# Fitting a helical minibinder to a fish cystatin domain

The starting design is a 90-residue minibinder that lays its second and third helices across the strands and loops of its target, a cystatin domain-containing protein from Cyprinoidei.

Starting design: NKEEDRRKAIEIVDSVLEVIKDVPVSEDSRTAFNVLKELLESPDVTKEDIKMVARGILVLLRYLVRKHGNERFAALQRKAEIILNKVISN

Target: MTEVAGVCGVVAWTKVKPVTLEVIKICIEVRPQIEKMKEDNWKIYIPVVYSQIVKGMNYVVKVLVDEHGDGVCVHAMIKLPCNGGELSVTGIQFHKKFDDPLIHF

Predicted structure:
Amino acid sequence: MTEVAGVCGVVAWTKVKPVTLEVIKICIEVRPQIEKMKEDNWKIYIPVVYSQIVKGMNYVVKVLVDEHGDGVCVHAMIKLPCNGGELSVTGIQFHKKFDDPLIHF
Amino acid sequence: NKEEDRRKAIEIVDSVLEVIKDVPVSEDSRTAFNVLKELLESPDVTKEDIKMVARGILVLLRYLVRKHGNERFAALQRKAEIILNKVISN
Repeated sequence: MTEVAGVCGVVAWTKVKPVTLEVIKICIEVRPQIEKMKEDNWKIYIPVVYSQIVKGMNYVVKVLVDEHGDGVCVHAMIKLPCNGGELSVTGIQFHKKFDDPLIHF
Repeated sequence: NKEEDRRKAIEIVDSVLEVIKDVPVSEDSRTAFNVLKELLESPDVTKEDIKMVARGILVLLRYLVRKHGNERFAALQRKAEIILNKVISN
């Protein structure tokens, strides 16, 4: 699905790659929003890998939230507004396993 | 002591990464330990960051033991539980 049909061309996502400090900060900033959506507070919250829209401000991230060694993760879609607004979580997949592939949605 | 706790955590991550050279694990597993090490090596790392990373090391190592059943990971898990639980409770 393109961001702007017929005007900006094809939306492309980068390959999945290790989180950077910038992406870690983004994940930390949205942590309260994700925990509210889960209605839970995690003791473990470790961003691992991400992908982002090329020339865009949308991210998909894998975050390790496991307490028990079962490899439990969440995959989150995050939008960073260009006008200095708040980061927002636009979608989340709970109950992912650590080795599940990270695919944008 | 923050610096000693940081050093202990890095040593454990390095030991895990050494085992990973010989035991095939997912790229995400290798990446996670590299991310944890990078966090510990940041000049801005806080005591709370070190505790969070220590918890992450324990959880990921437990995961690797369950998934692979490898004795080198299991030995590291036992060592890490002794060392890092002290770090977490400081």

On binder helix 2, Thr31, Ala32, Val35 and Leu36 cover a nonpolar patch that includes target Pro18, Val19, Ile46 and Val48, while binder Asp28 forms a salt bridge with target Lys62. On helix 3, Val59 meets target Ile44, Leu60 and Tyr63 lie against target Phe98, and binder Arg66 and Lys67 pair with target Asp70 and Asp99, respectively.

All structures and binding outcomes here are a model's in silico predictions, not measurements. Each trial mutates the binder and is compared with the current lead, initially the starting design.

## 1. What does Ser26 to Pro do?

Predicted affinity is essentially unchanged. This loop serine hydrogen bonds to target Asp99, whereas proline, lacking a hydroxyl, simply rests against it. The bond appears dispensable, but the current lead keeps its serine.

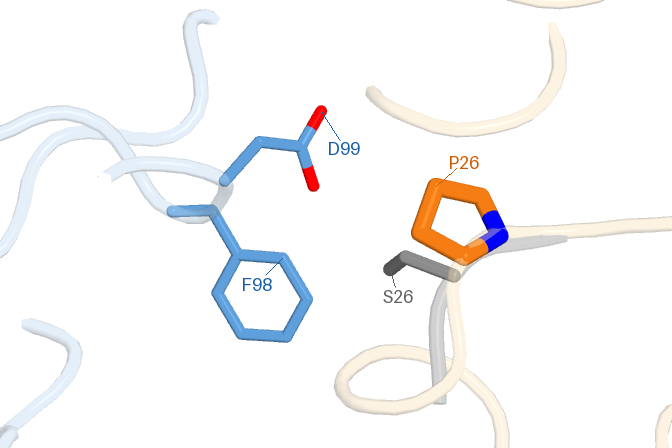
Ser26 to Pro beside target Phe98 and Asp99, with the old side chain gray, the new one orange and target residues blue. Here and below, any dashes link polar atoms that lie close in one sampled model; the text counts only contacts that most of the models share.

## 2. How do Val53 to Leu and Tyr63 to His fare together?

The pair is predicted to stabilize the complex and is carried forward. On helix 3, Val53 has no steady target contact, but the longer leucine reaches target Ile46. His63 gives up tyrosine's contacts with target Gly69, Asp70 and Gly71, while still touching target Phe98 and hydrogen bonding to Asp99. This trial alone cannot divide the credit.

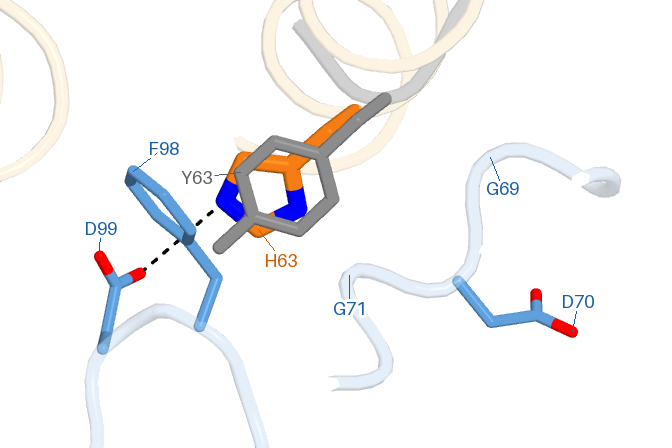
Tyr63 to His with target Gly69, Asp70, Gly71, Phe98 and Asp99.

## 3. What follows from Asp28 to Glu with Ala32 to Thr?

A large predicted loss follows, and neither helix 2 mutation is kept. Glu28 loses the salt bridge to target Lys62 and sits near target Asp99, where like charges probably repel. Thr32 adds target Val48 to alanine's contact with target Phe98. The misplaced charge is a plausible cause, though it is not tested alone.

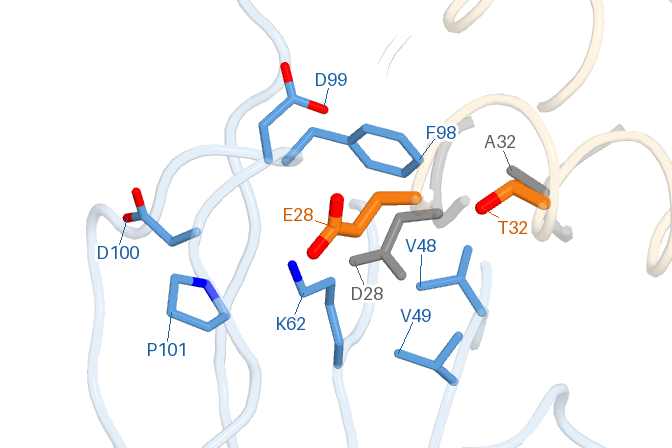
Asp28 to Glu and Ala32 to Thr near target Val48, Lys62, Phe98 and Asp99.

## 4. What is the effect of Leu36 to Phe?

This variant is predicted to bind much more tightly and becomes the current lead. Both side chains reach from helix 2 to target Ile46, but the broad ring may cover that nonpolar strand surface more fully. Elsewhere, binder Asp28 gains contact with target Val49, while binder Leu60 leaves target Leu64.

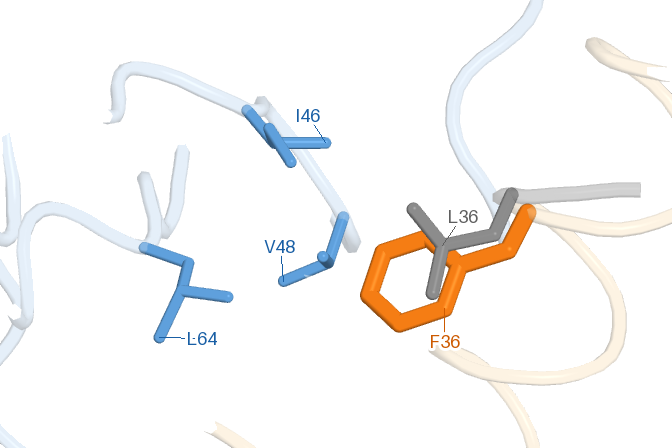
Leu36 to Phe with target Ile46, Val48 and Leu64.

## 5. What happens with Leu53 to Val?

Predicted affinity is far lower, so leucine stays. Returning to valine removes the contact with target Ile46 and changes no others. This isolates one mutation from trial 2 and suggests that, at least alongside binder Phe36, leucine's extra reach matters greatly.

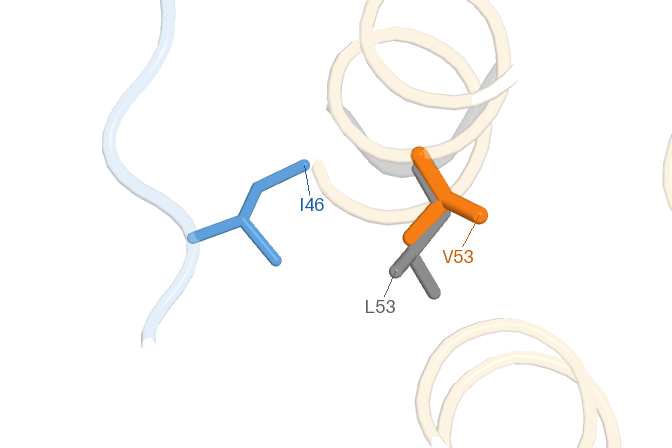
Leu53 to Val beside target Ile46.

## 6. How does Glu38 to Phe fare?

It brings a predicted gain and joins the current lead. The glutamate on helix 2 has no lasting partner, whereas phenylalanine meets Leu21 on the target's helix, probably shielding nonpolar surface from water. Binder Phe36 also extends its contact to target Leu64.

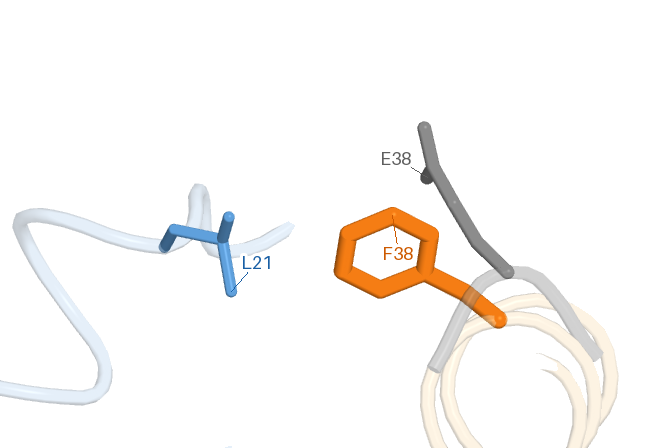
Glu38 to Phe beside target Leu21.

## 7. What do Leu60 to Phe and Lys67 to Tyr do together?

They are predicted to destabilize the complex greatly and are dropped. On helix 3, Phe60 keeps contact with target Phe98 and adds target Leu64, which binder Phe36 loses. Neutral Tyr67 only grazes target Asp99, giving up lysine's salt bridge. Crowding, the lost charge pair or both could be responsible.

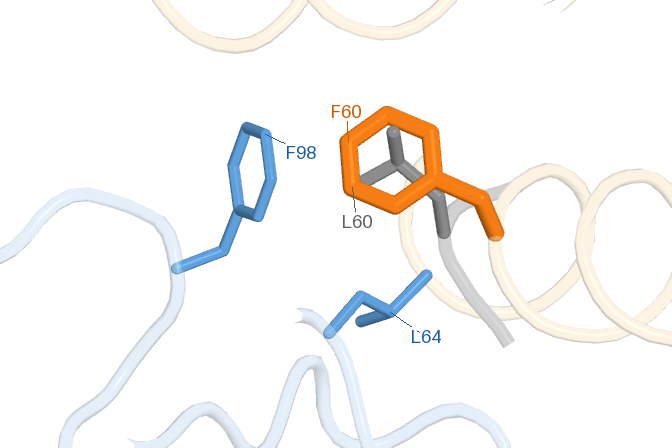
Leu60 to Phe with target Leu64 and Phe98.

## 8. How does Ser29 to Val with Val35 to Tyr compare?

The pair underperforms badly in silico and is set aside. On helix 2, Val29 rests against target Phe98, which serine only brushed, and Tyr35 reaches beyond target Val19 to Ile24. However, binder Ala32, Phe36 and Met52 lose target Val48, Leu64 and Ile44, respectively. The added bulk may shift how the helices sit.

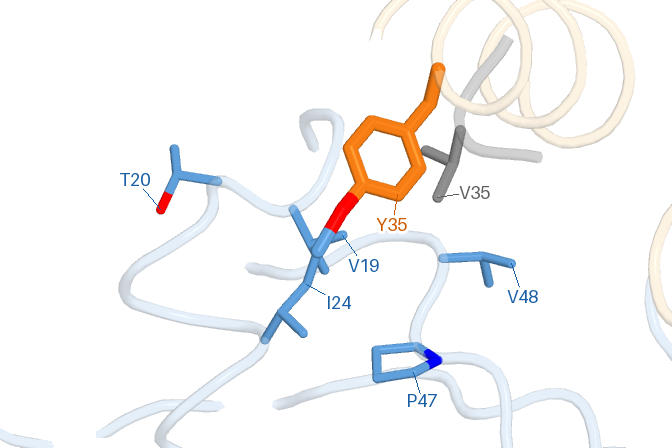
Val35 to Tyr among target Val19, Thr20, Ile24, Pro47 and Val48.

## 9. What comes of Thr31 to Ile?

The prediction hardly moves, and threonine stays. Both β-branched side chains touch target Pro18 and Val49 from helix 2, suggesting that shape matters more here than the hydroxyl.

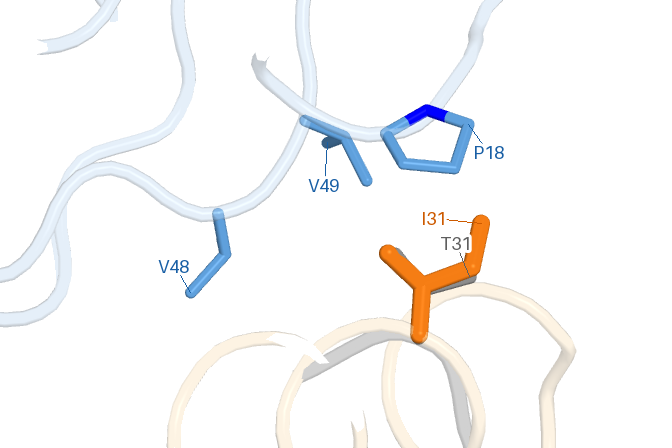
Thr31 to Ile with target Pro18, Val48 and Val49.

## 10. What does Val35 to Trp do?

The variant is predicted to bind far more weakly, so valine remains. Tryptophan keeps the contact with target Val19, hydrogen bonds to its backbone and adds target Pro18 and Thr20. Yet binder Asp28, Ala32 and Phe36 lose target Val49, Val48 and Leu64, respectively. As may happen with tyrosine, a large ring here seems to gain local contacts at its neighbors' expense.

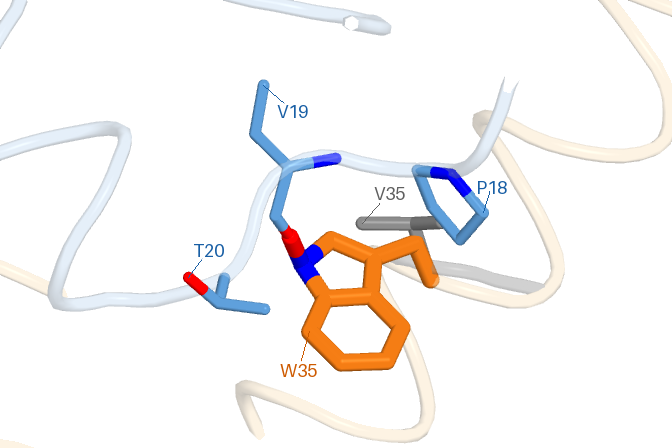
Val35 to Trp near target Pro18, Val19 and Thr20, with the old binder superimposed on the new pose.

## 11. How do Asp28 to Lys and Arg62 to Leu fare?

Together they give a large predicted loss, and neither is kept. Lys28 places a positive charge against target Lys62, where aspartate made a salt bridge. On helix 3, Leu62 touches target Gly69, whereas arginine had no steady partner. As in trial 3, the broken salt bridge is a likely cause, but the accompanying mutation leaves doubt.

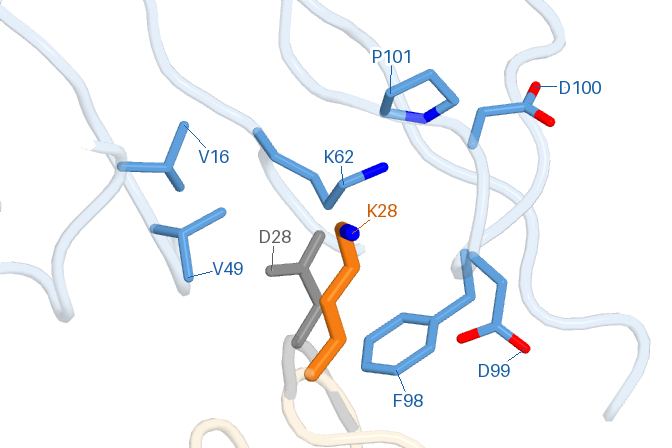
Asp28 to Lys near target Val49, Lys62, Phe98 and Asp99.

## 12. What follows from Phe38 to Gly with Arg55 to Lys?

Predicted affinity is lower, and the current lead stands. Glycine loses the contact with target Leu21 and may also loosen helix 2. On helix 3, Lys55 still touches target Ile44 but leaves the like-charged target Lys43. Trial 6 points toward the missing ring, although lysine's share is unknown.

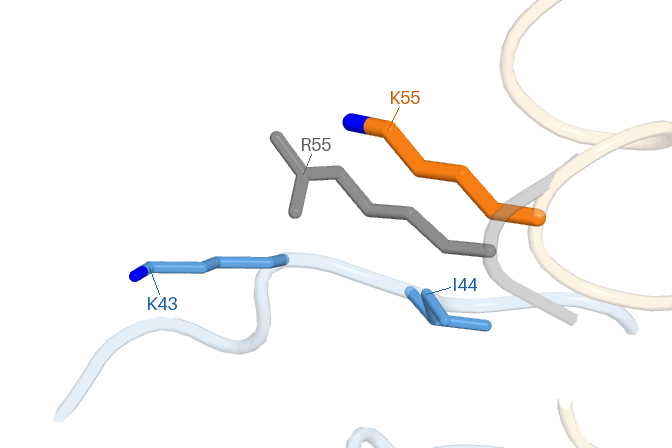
Arg55 to Lys beside target Lys43 and Ile44.

## 13. What about Arg55 to His with Leu60 to Met?

The pair performs about the same in silico and is not adopted. His55 retains target Ile44 while losing arginine's close approach to target Lys43. Met60 retains target Phe98 and adds target Leu64, as phenylalanine did, but its flexible chain may fit more easily.

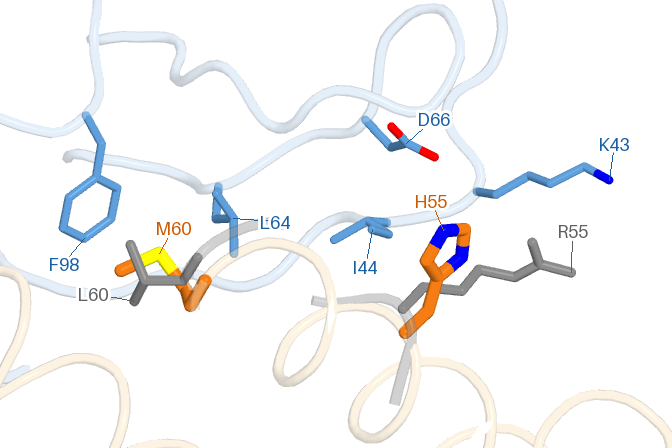
Arg55 to His and Leu60 to Met near target Lys43, Ile44, Leu64 and Phe98.

## 14. What is the effect of Met52 to Ile?

It is predicted to destabilize the complex, so methionine stays. From helix 3, methionine lies along target Ile44, Tyr45 and Ile46. The shorter, branched isoleucine touches only target Ile46, suggesting that this position needs length.

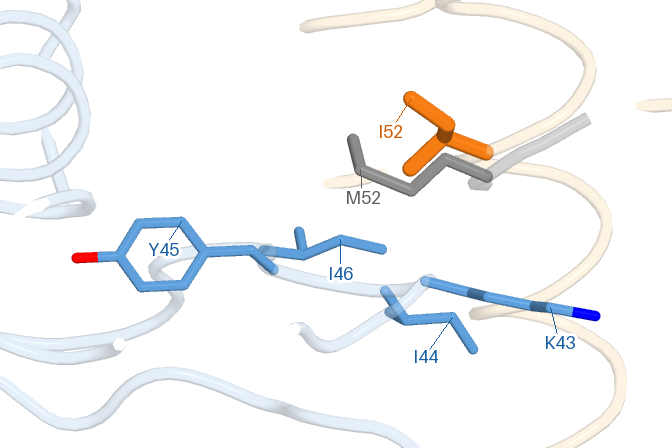
Met52 to Ile with target Lys43, Ile44, Tyr45 and Ile46.

## 15. How does Gly56 to Trp compare?

It underperforms by a wide margin in silico and is dropped. This helix 3 glycine lightly brushes target Ile44, Ile46 and Leu64. The mutant cannot be placed reliably on the target, so its contacts cannot explain the loss. The helix may simply lie too close to admit a large ring.

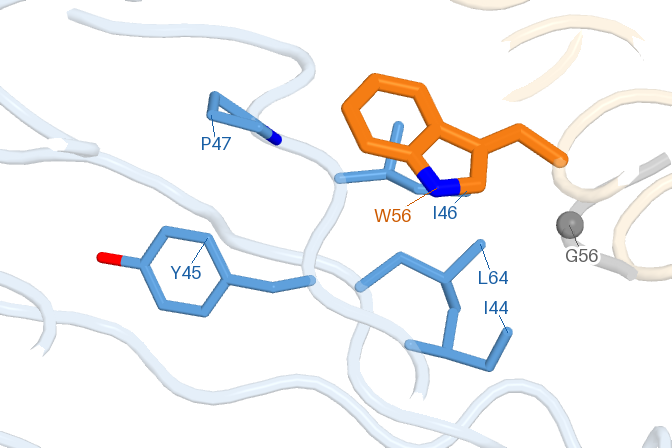
Gly56 to Trp with target Ile44, Tyr45, Ile46, Pro47 and Leu64.

## 16. What happens with Ser29 to Met?

Predicted binding stays about level, and serine is retained. Serine only skims target Phe98 and Asp99, while methionine settles against target Phe98. Why the fuller contact brings no gain is unclear, though immobilizing a flexible chain could offset it.

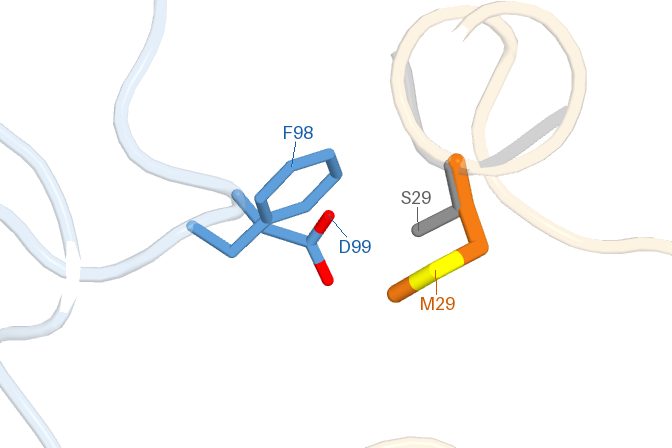
Ser29 to Met beside target Phe98 and Asp99.

## 17. What do Phe36 to Val and Val59 to Ser do together?

The variant is predicted to bind more weakly and is not kept. Val36 still touches target Ile46 but loses target Leu64. Ser59 trades nonpolar contacts with target Ile44 and Val72 for contact with target Glu67 and hydrogen bonds to the backbone of target Asp66 and Gly69. The new bonds apparently do not repay the lost packing, though either mutation could dominate.

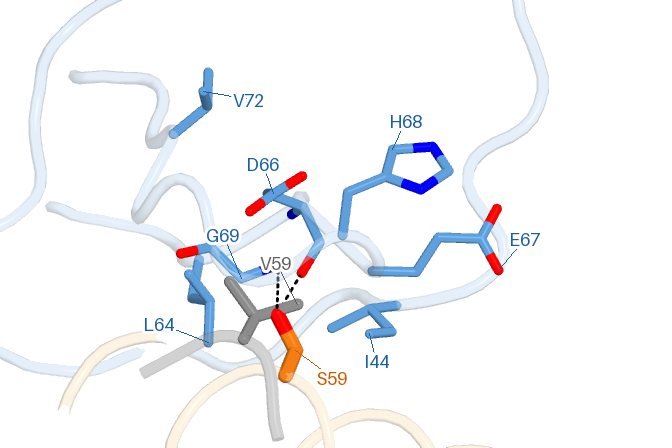
Val59 to Ser among target Ile44, Asp66, Glu67, Gly69 and Val72.

## 18. What comes of Met52 to Gln?

There is no clear predicted gain or loss, and methionine remains. Glutamine preserves the contacts with target Ile44 and Ile46 and hydrogen bonds to the backbone of target Tyr45. Set beside trial 14, this suggests that reach matters more here than being nonpolar.

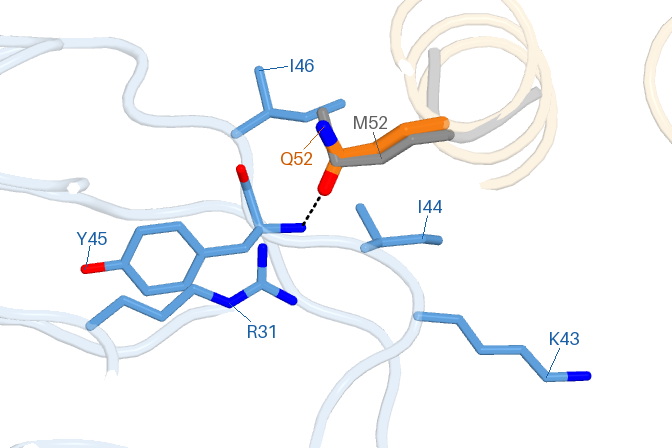
Met52 to Gln near target Ile44, Tyr45 and Ile46.

## What this target wants from a binder

The best design in the series is the current lead from trial 6, carrying Leu36 to Phe, Glu38 to Phe, Val53 to Leu and Tyr63 to His. It far outperforms the start in silico, and its interface is confidently predicted.

Final design: NKEEDRRKAIEIVDSVLEVIKDVPVSEDSRTAFNVFKFLLESPDVTKEDIKMLARGILVLLRHLVRKHGNERFAALQRKAEIILNKVISN

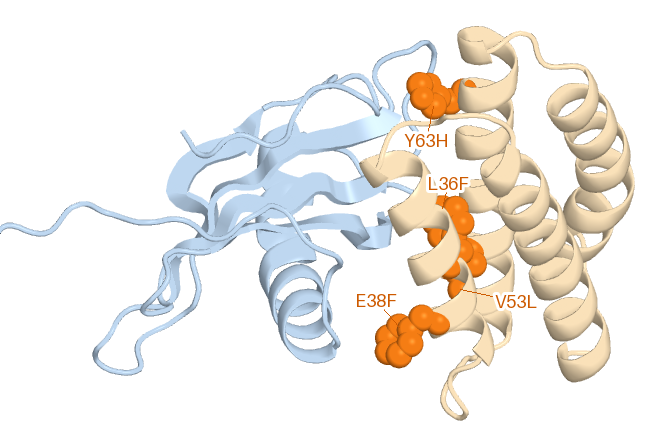
The final complex, with the target pale blue, the binder pale orange and side chains that differ from the start as orange spheres.

The predictions most clearly favor nonpolar side chains that reach the target's hydrophobic surface: binder Phe36 over target Ile46 and Leu64, binder Leu53 against target Ile46, and binder Phe38 against target Leu21. Binder position 52 does well with a long, flexible methionine or glutamine.

On the weaker evidence of paired mutations, they favor keeping binder Val59 nonpolar and preserving the salt bridges from binder Asp28 to target Lys62 and from binder Lys67 to target Asp99. Binder positions 26, 29 and 31 tolerate the single mutations tried.

The predictions disfavor large rings at binder positions 35 and 56, where valine and glycine fit, and shorter, β-branched side chains at 52 and 53. Added bulk is favored where it reaches nonpolar target surface while leaving the surrounding packing largely intact.